The target is a Mor transcription activator domain-containing protein from Gammaproteobacteria, possibly just one domain of it. The site is a largely helical surface, with hydrophobic side chains through the middle and polar and charged ones around the edge. Every structure and binding outcome here is computed, not measured.

Target sequence: MEEKLQSLADKIARNKPLNVDEAASVAAILQILAQGFDPRPYFTPERDHAFPRVAADIVLYARIERARTHSTQAKALEITANQAGISITTAKRVYERVRNTYFQEK

The starting binder, a 73-residue helical minibinder: MSIDEFYNKLGSSPLGNIVKVGIEVARKLAKVDDPELRSEFLYFLEKLAEGPSTPEEQKELLEMAEEILRKLN

Computed backbone of the complex, before any changes:
Amino acid sequence: MEEKLQSLADKIARNKPLNVDEAASVAAILQILAQGFDPRPYFTPERDHAFPRVAADIVLYARIERARTHSTQAKALEITANQAGISITTAKRVYERVRNTYFQEK
Amino acid sequence: MSIDEFYNKLGSSPLGNIVKVGIEVARKLAKVDDPELRSEFLYFLEKLAEGPSTPEEQKELLEMAEEILRKLN
Repeated sequence: MEEKLQSLADKIARNKPLNVDEAASVAAILQILAQGFDPRPYFTPERDHAFPRVAADIVLYARIERARTHSTQAKALEITANQAGISITTAKRVYERVRNTYFQEK
Repeated sequence: MSIDEFYNKLGSSPLGNIVKVGIEVARKLAKVDDPELRSEFLYFLEKLAEGPSTPEEQKELLEMAEEILRKLN
């Protein structure tokens, strides 16, 4: 049983506050499910040190995708980069990496 | 731990209900092509990632998820 998933479930069941990494992890799980993929490989011991970064990247991807429903891709990247305090180039790099690494069949 | 086991361990707390409904919505959205509902769900995910800690935030988020689920059923 993955320790990270169990820890998240325990906190949620007790209505305990989630820190930023935990909240991003939960949101990332739901986004991966909504794309039709299994989120469990991202919680393996081999990826524990990388998962907060992965979760944050997937959340950023979701924010960009939402903005794209209301604007062009260029504008969506700009809006989301400004909100996140990163460069537009970084936002684009993250967006493409998430799509190509985790959602490439799309 | 399977996602079904994760779902069953979430309990019935305010956060637990939010995440359970969110899982139900996500699984249904994976099977349909509905850009408007996907946009609503992405907003829900954005707010969820902020870490809803107050009863008011949790209530709003649950209502958002339940409304999306209602439209998918």

Each round is compared with the baseline, meaning the best design so far.

Round 1 gives the binder S13G and S39A, and it will likely bind about the same. Binder Ser13, in a loop, hydrogen bonds to the backbone of target Ile12 and rests against Asn15, while glycine only grazes Asn15. In helix 3, Ala39 still touches target Thr69 but lacks serine's hydrogen bond to it. Neither hydroxyl looks essential here. The baseline stays.

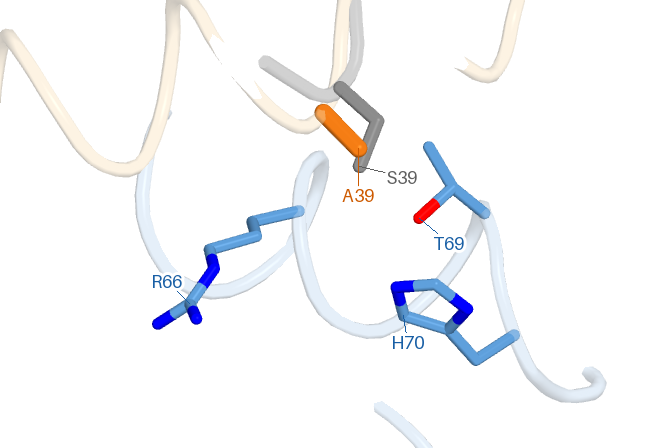
S39A beside target Arg66, Thr69 and His70, with the old side chain gray, the new one orange and target residues blue. Each close-up shows one of several predicted models, with close polar atoms joined by dashes; the discussion ignores those that don't recur across predictions.

Round 2 puts I3L and K9L in place, and the target is predicted to be engaged about as well as by the baseline. In the binder's opening loop, Ile3 touches target Leu33 and Pro39, whereas leucine reaches only Leu33. In helix 1, replacing Lys9 trades contact with target Gln6 for Ala9. This reshuffling is not kept.

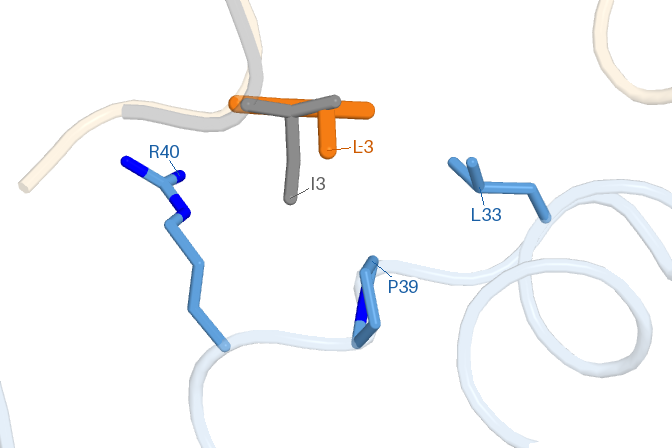
I3L with target Leu33, Pro39 and Arg40.

Round 3 combines G16S and A49S in a variant expected to associate about as readily as the baseline. Gly16 in binder helix 2 just brushes target Ile12, and serine adds a hydrogen bond to its backbone. Binder Ser49 meets target Val59 as alanine does, and a backbone hydrogen bond appears between binder Leu10 and target Ala13. Extra hydrogen bonds need not pay, perhaps because they replace bonds to water. Both changes are dropped.

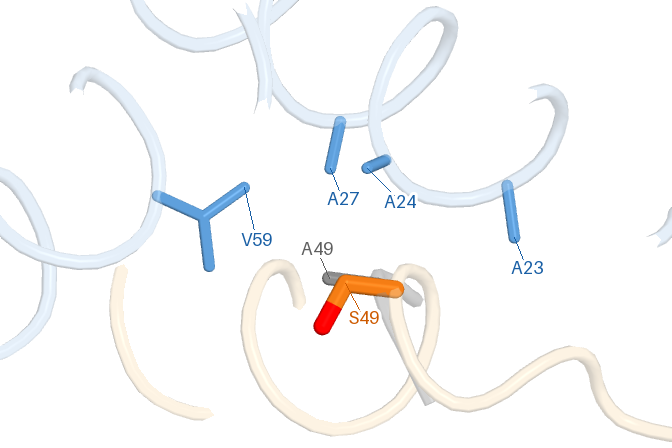
A49S among target Ala23, Ala24, Ala27 and Val59.

Round 4 is L48A, and my read of the prediction is no real difference in affinity. Leu48 in binder helix 3 lies against target Val26, while the shorter alanine only skims Ala23. That hydrophobic contact seems dispensable in this design, but removing it gains nothing, so leucine stays.

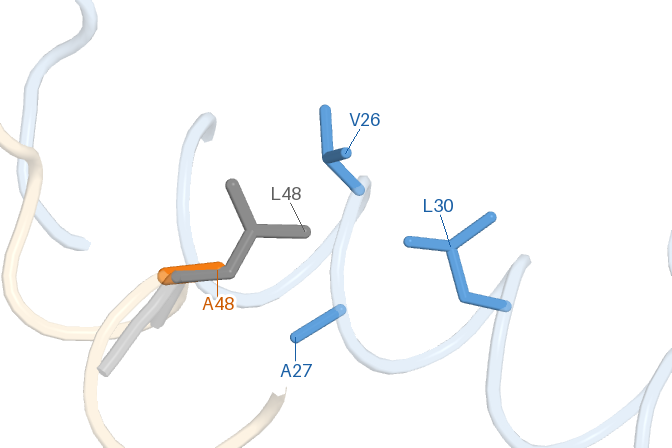
L48A with target Val26, Ala27 and Leu30.

Round 5 takes A49S alone, and the variant is predicted to bind about as strongly as the baseline. Either side chain at this helix 3 position touches target Val59. A small residue apparently fits with or without a hydroxyl, and the baseline keeps alanine.

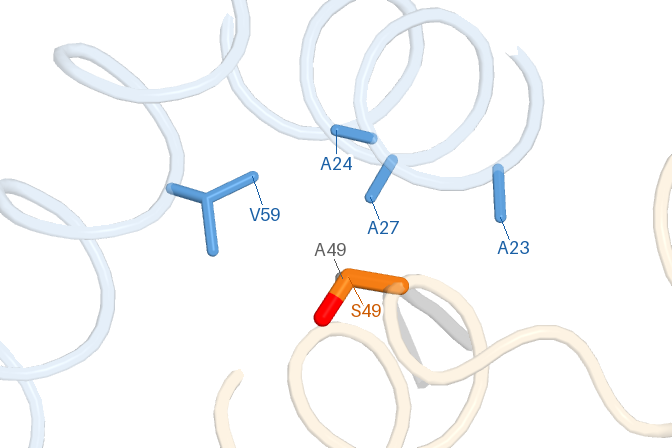
A49S on its own, near target Ala23, Ala24, Ala27 and Val59.

Round 6 gives the binder V19I and Y43E, and predicted binding is essentially unchanged. In helix 2, Ile19 covers the same target residues as valine, Ile12 and Val26. In helix 3, Tyr43 leans on target Arg66, and glutamate keeps that contact while adding a salt bridge. The charge pair may only make up for the lost aromatic surface. Neither change carries forward.

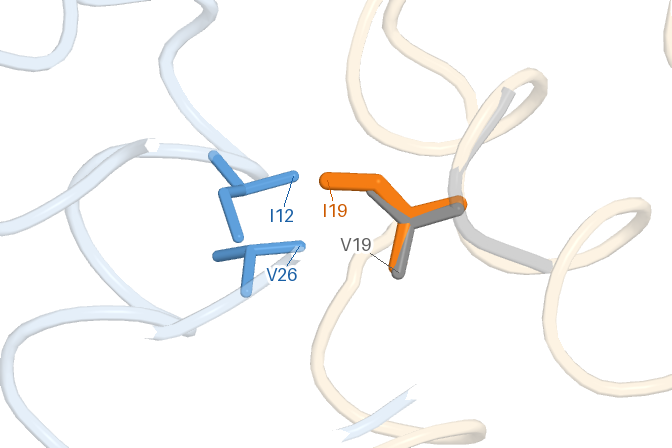
V19I next to target Ile12 and Val26.

Round 7 has only V19I in place, and the modelled engagement matches the baseline. The extra carbon finds no partner beyond target Ile12 and Val26, so either branched hydrophobic residue seems to serve. Valine stays. This also suggests that Y43E was roughly neutral in round 6.

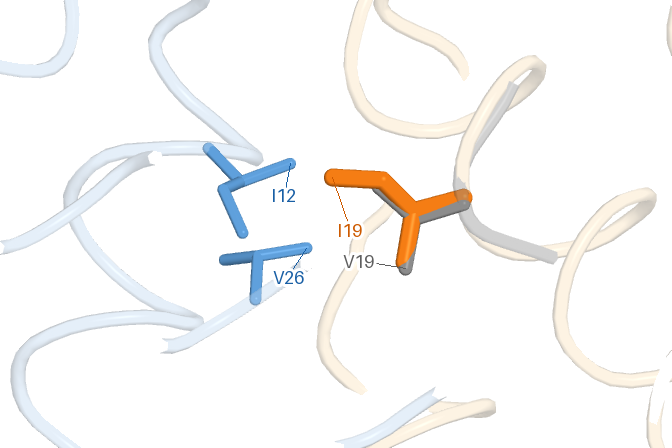
V19I on its own, with target Ile12 and Val26.

Round 8 pairs I3M with E46L, and this variant is expected to associate more readily than the baseline. Binder Met3 keeps isoleucine's contacts with target Leu33 and Pro39. In helix 3, Glu46 touches target Arg63 and forms a salt bridge with Arg66, which leucine gives up to lie against Ala62 and Arg63. Binder Leu15 also shifts its packing from target Asn15 to Leu18.

Arginine has a hydrocarbon stem, so covering it and the neighboring alanine may be worth more than the charge pair. I can't split the credit between the changes, and both enter the baseline.

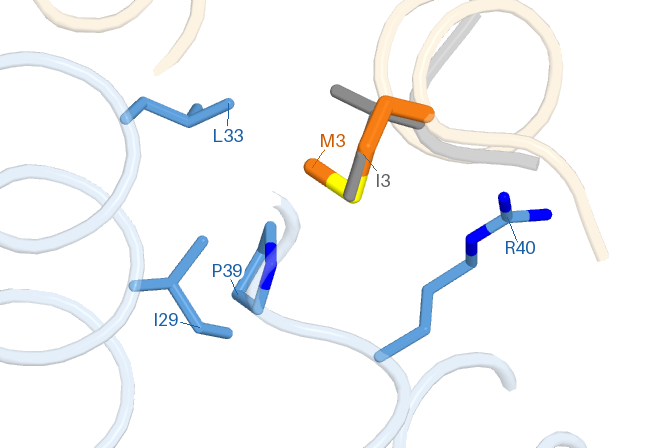
I3M with target Ile29, Leu33, Pro39 and Arg40.

Round 9 is M1R, and I read the prediction as a gain in affinity. The binder's Met1 touches target Glu2, Leu5 and Gln6, with a backbone hydrogen bond to Glu2, yet arginine makes no lasting contact. Meanwhile, binder Phe6 picks up target Met1 and Leu8, and binder Leu46 reaches target Arg66. Releasing the terminus may let the rest settle more snugly. M1R joins the baseline.

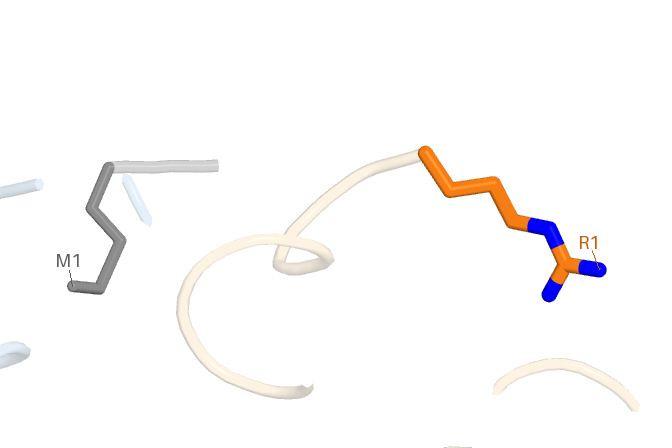
M1R, with the old binder laid onto the new pose and no target residue close enough to draw.

Round 10 brings L29N and P35K, and the variant is predicted to bind more strongly. Position 29 in binder helix 2 only grazes target Ala34, before and after. Pro35 in helix 3 has no stable contact, and lysine just brushes target Thr69.

The larger differences lie elsewhere. Binder Ala26 and Phe44 gain target Leu30, and binder Leu45 gains target Ala27, while binder Arg38 loses its hydrogen bond to the backbone of target Ala34. The helices may be seating differently, though neither change is isolated. This becomes the baseline.

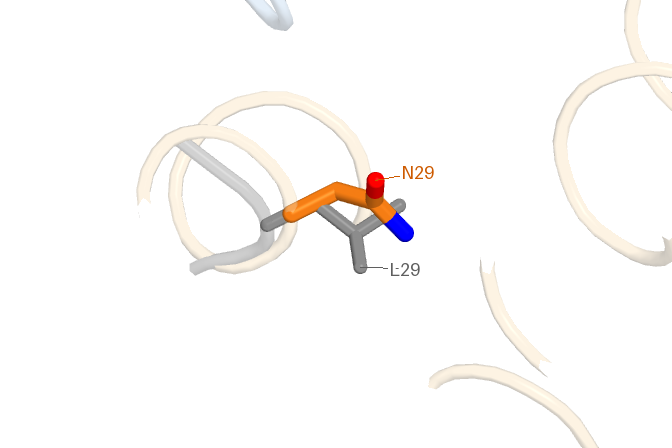
L29N, with no target residue near enough to draw.

Round 11 gives the binder K35L, and it will likely bind far worse. Leucine, like lysine, hardly reaches target Thr69, and the distant hydrogen bond from binder Ser2 to target Asp38 disappears. Such a mostly exposed spot may prefer a charged residue, but the contacts don't explain a drop this large. Lysine stays.

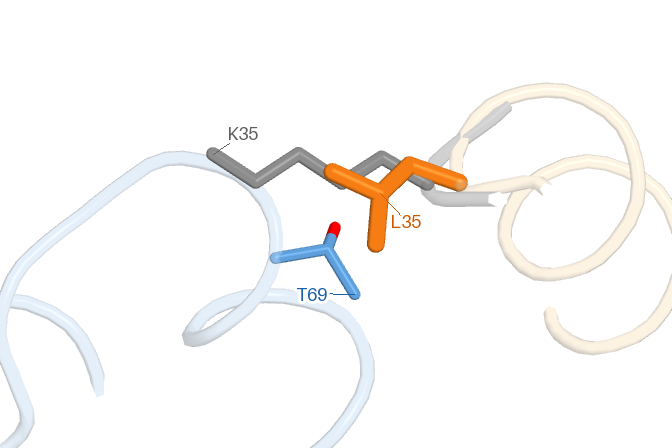
K35L near target Thr69.

Round 12 puts S39N and Q58T in place, and predicted engagement is far worse than the baseline's. Binder Ser39 now simply touches target Thr69, whereas asparagine contacts and hydrogen bonds to both Arg66 and Thr69. In binder helix 4, Gln58 hydrogen bonds to target Asn15, and the shorter threonine loses touch.

Binder Ser2, Val19 and Ala26 also lose their respective links to target Asp38, Ile12 and Leu30. New local bonds apparently fail to offset the wider loosening. Either change could be responsible, and both are dropped.

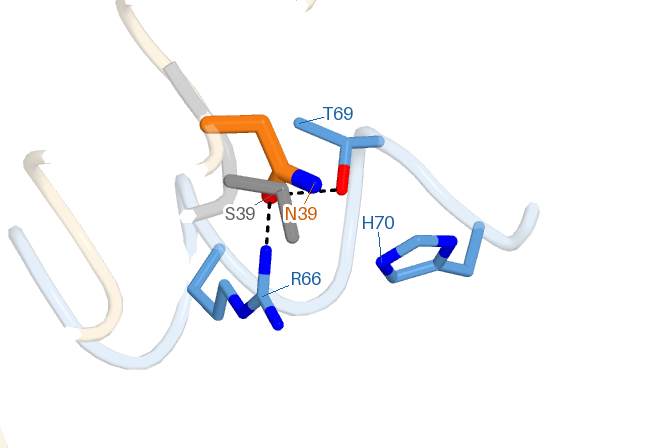
S39N with target Arg66, Thr69 and His70.

Round 13 combines F6Y and Y43I, and the variant is expected to associate far less readily. In the baseline, Phe6 in binder helix 1 nestles among target Met1, Leu5, Leu8 and Ala9, and binder Tyr43 rests on target Arg66. The variant has no reliable bound arrangement to inspect. I suspect the hydroxyl added to a greasy pocket, since position 43 tolerated glutamate earlier, but isoleucine there could also be at fault. The baseline stands.

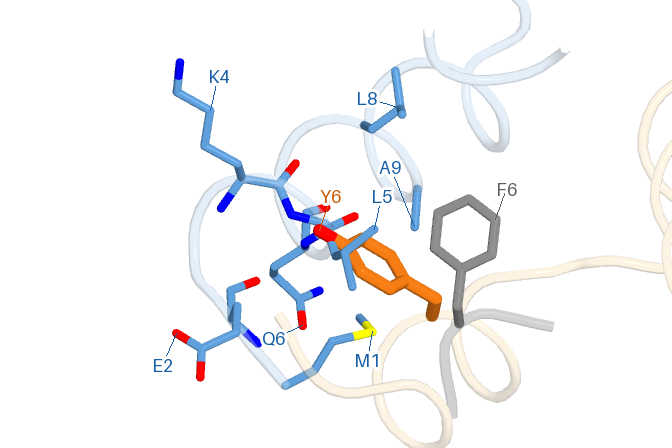
F6Y laid onto the earlier design's pose, with target Met1, Glu2, Lys4, Leu5, Gln6, Leu8 and Ala9.

Round 14 is S13Y with L45W, and my read of the prediction is a large loss in affinity. Binder Ser13 hydrogen bonds to the backbone of target Ile12 and Ala13 and touches Asn15. Leu45 in binder helix 3 fits against target Ala27, Leu30 and Gln31. The variant cannot be placed on the target with confidence. Since position 13 tolerated glycine, crowding by one or both large rings seems likelier than missing hydrogen bonds. Neither is kept.

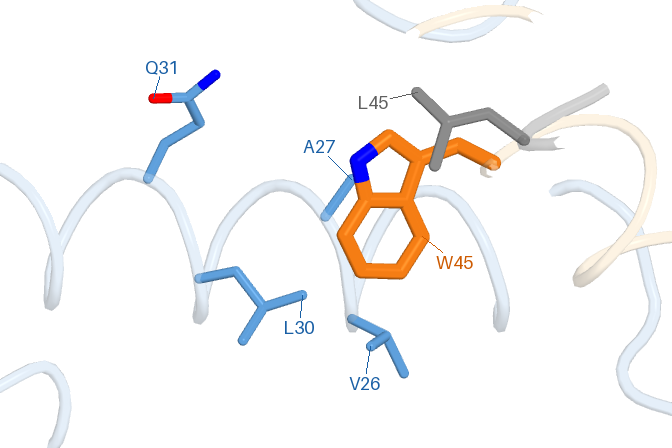
L45W with target Val26, Ala27, Leu30 and Gln31.

Round 15 is M3V, and the variant is predicted to bind much less strongly. Binder Met3 now spans target Leu5, Leu33, Pro39 and Arg40, while valine reaches only Leu33 and Pro39. Hydrogen bonds from binder Lys9 to target Gln6 and binder Gln58 to target Asn15 also go. Methionine's length and flexibility seem to matter in this arrangement, so it stays.

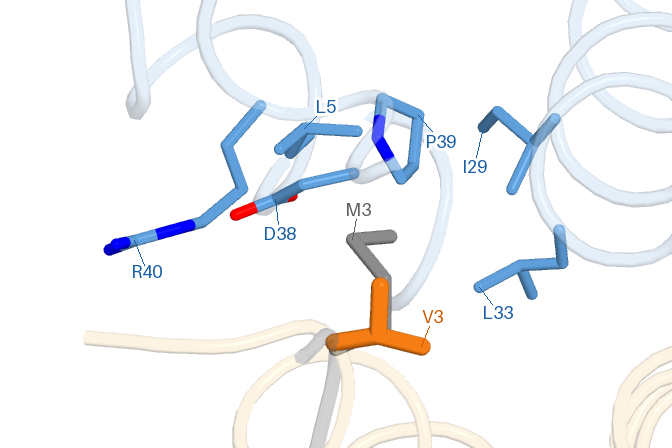
M3V among target Leu5, Ile29, Leu33, Asp38, Pro39 and Arg40.

Round 16 gives the binder F41V, and it will likely bind far worse. Phe41 in helix 3 reaches target Ala34, and valine falls short. Binder Ser2, Met3 and Lys9 also lose their respective links to target Asp38, Leu5 and Gln6. The ring may brace the binder as well as touch the target, which would explain such distant effects. Phenylalanine stays.

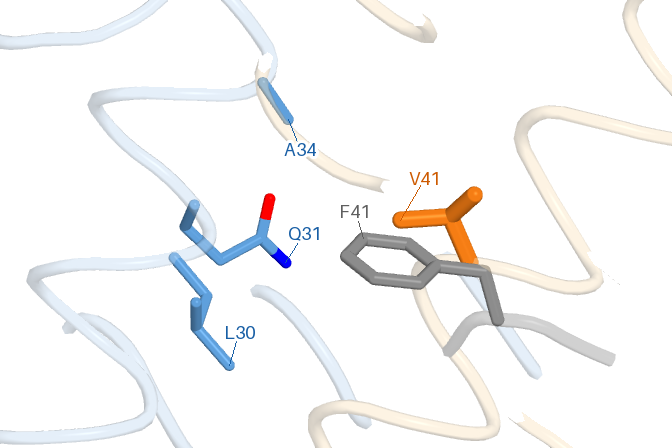
F41V with target Leu30, Gln31 and Ala34.

The best design overall is the one from round 10, carrying M1R, I3M, L29N, P35K and E46L. It is predicted to bind far better than the starting binder, with a confidently modelled interface.

Final sequence: RSMDEFYNKLGSSPLGNIVKVGIEVARKNAKVDDKELRSEFLYFLLKLAEGPSTPEEQKELLEMAEEILRKLN

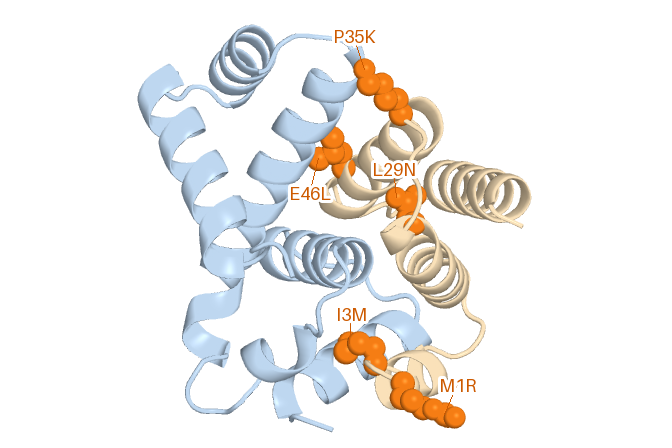
The whole final complex, target pale blue and binder pale orange, with side chains that differ from the start as orange spheres.

The predictions favor a well-fitted hydrophobic surface against this target. On the binder, that means a long, flexible Met3 reaching target Leu5, Leu33, Pro39 and Arg40, and a bulky Phe41 over target Ala34. Shortening either to valine is strongly disfavored. Binder Phe6 by target Leu5 and Leu8, Leu45 by target Leu30, and Leu46 by target Ala62 and Arg63 also look worth keeping, though each was changed only in a pair.

Around the rim, the predictions favor arginine over methionine at binder position 1 and lysine over leucine at 35. I would also keep the polar Ser2, Lys9 and Gln58, whose hydrogen bonds to target Asp38, Gln6 and Asn15 go missing in several weaker variants. In the starting design, position 19 accepts valine or isoleucine, 48 leucine or alanine, and 49 alanine or serine.

Be wary of a hydroxyl on binder Phe6 and of large rings at 13 and 45. Don't count on an added hydrogen bond or salt bridge for its own sake, since the predictions here seem to follow the fit of the whole interface more than any new polar contact.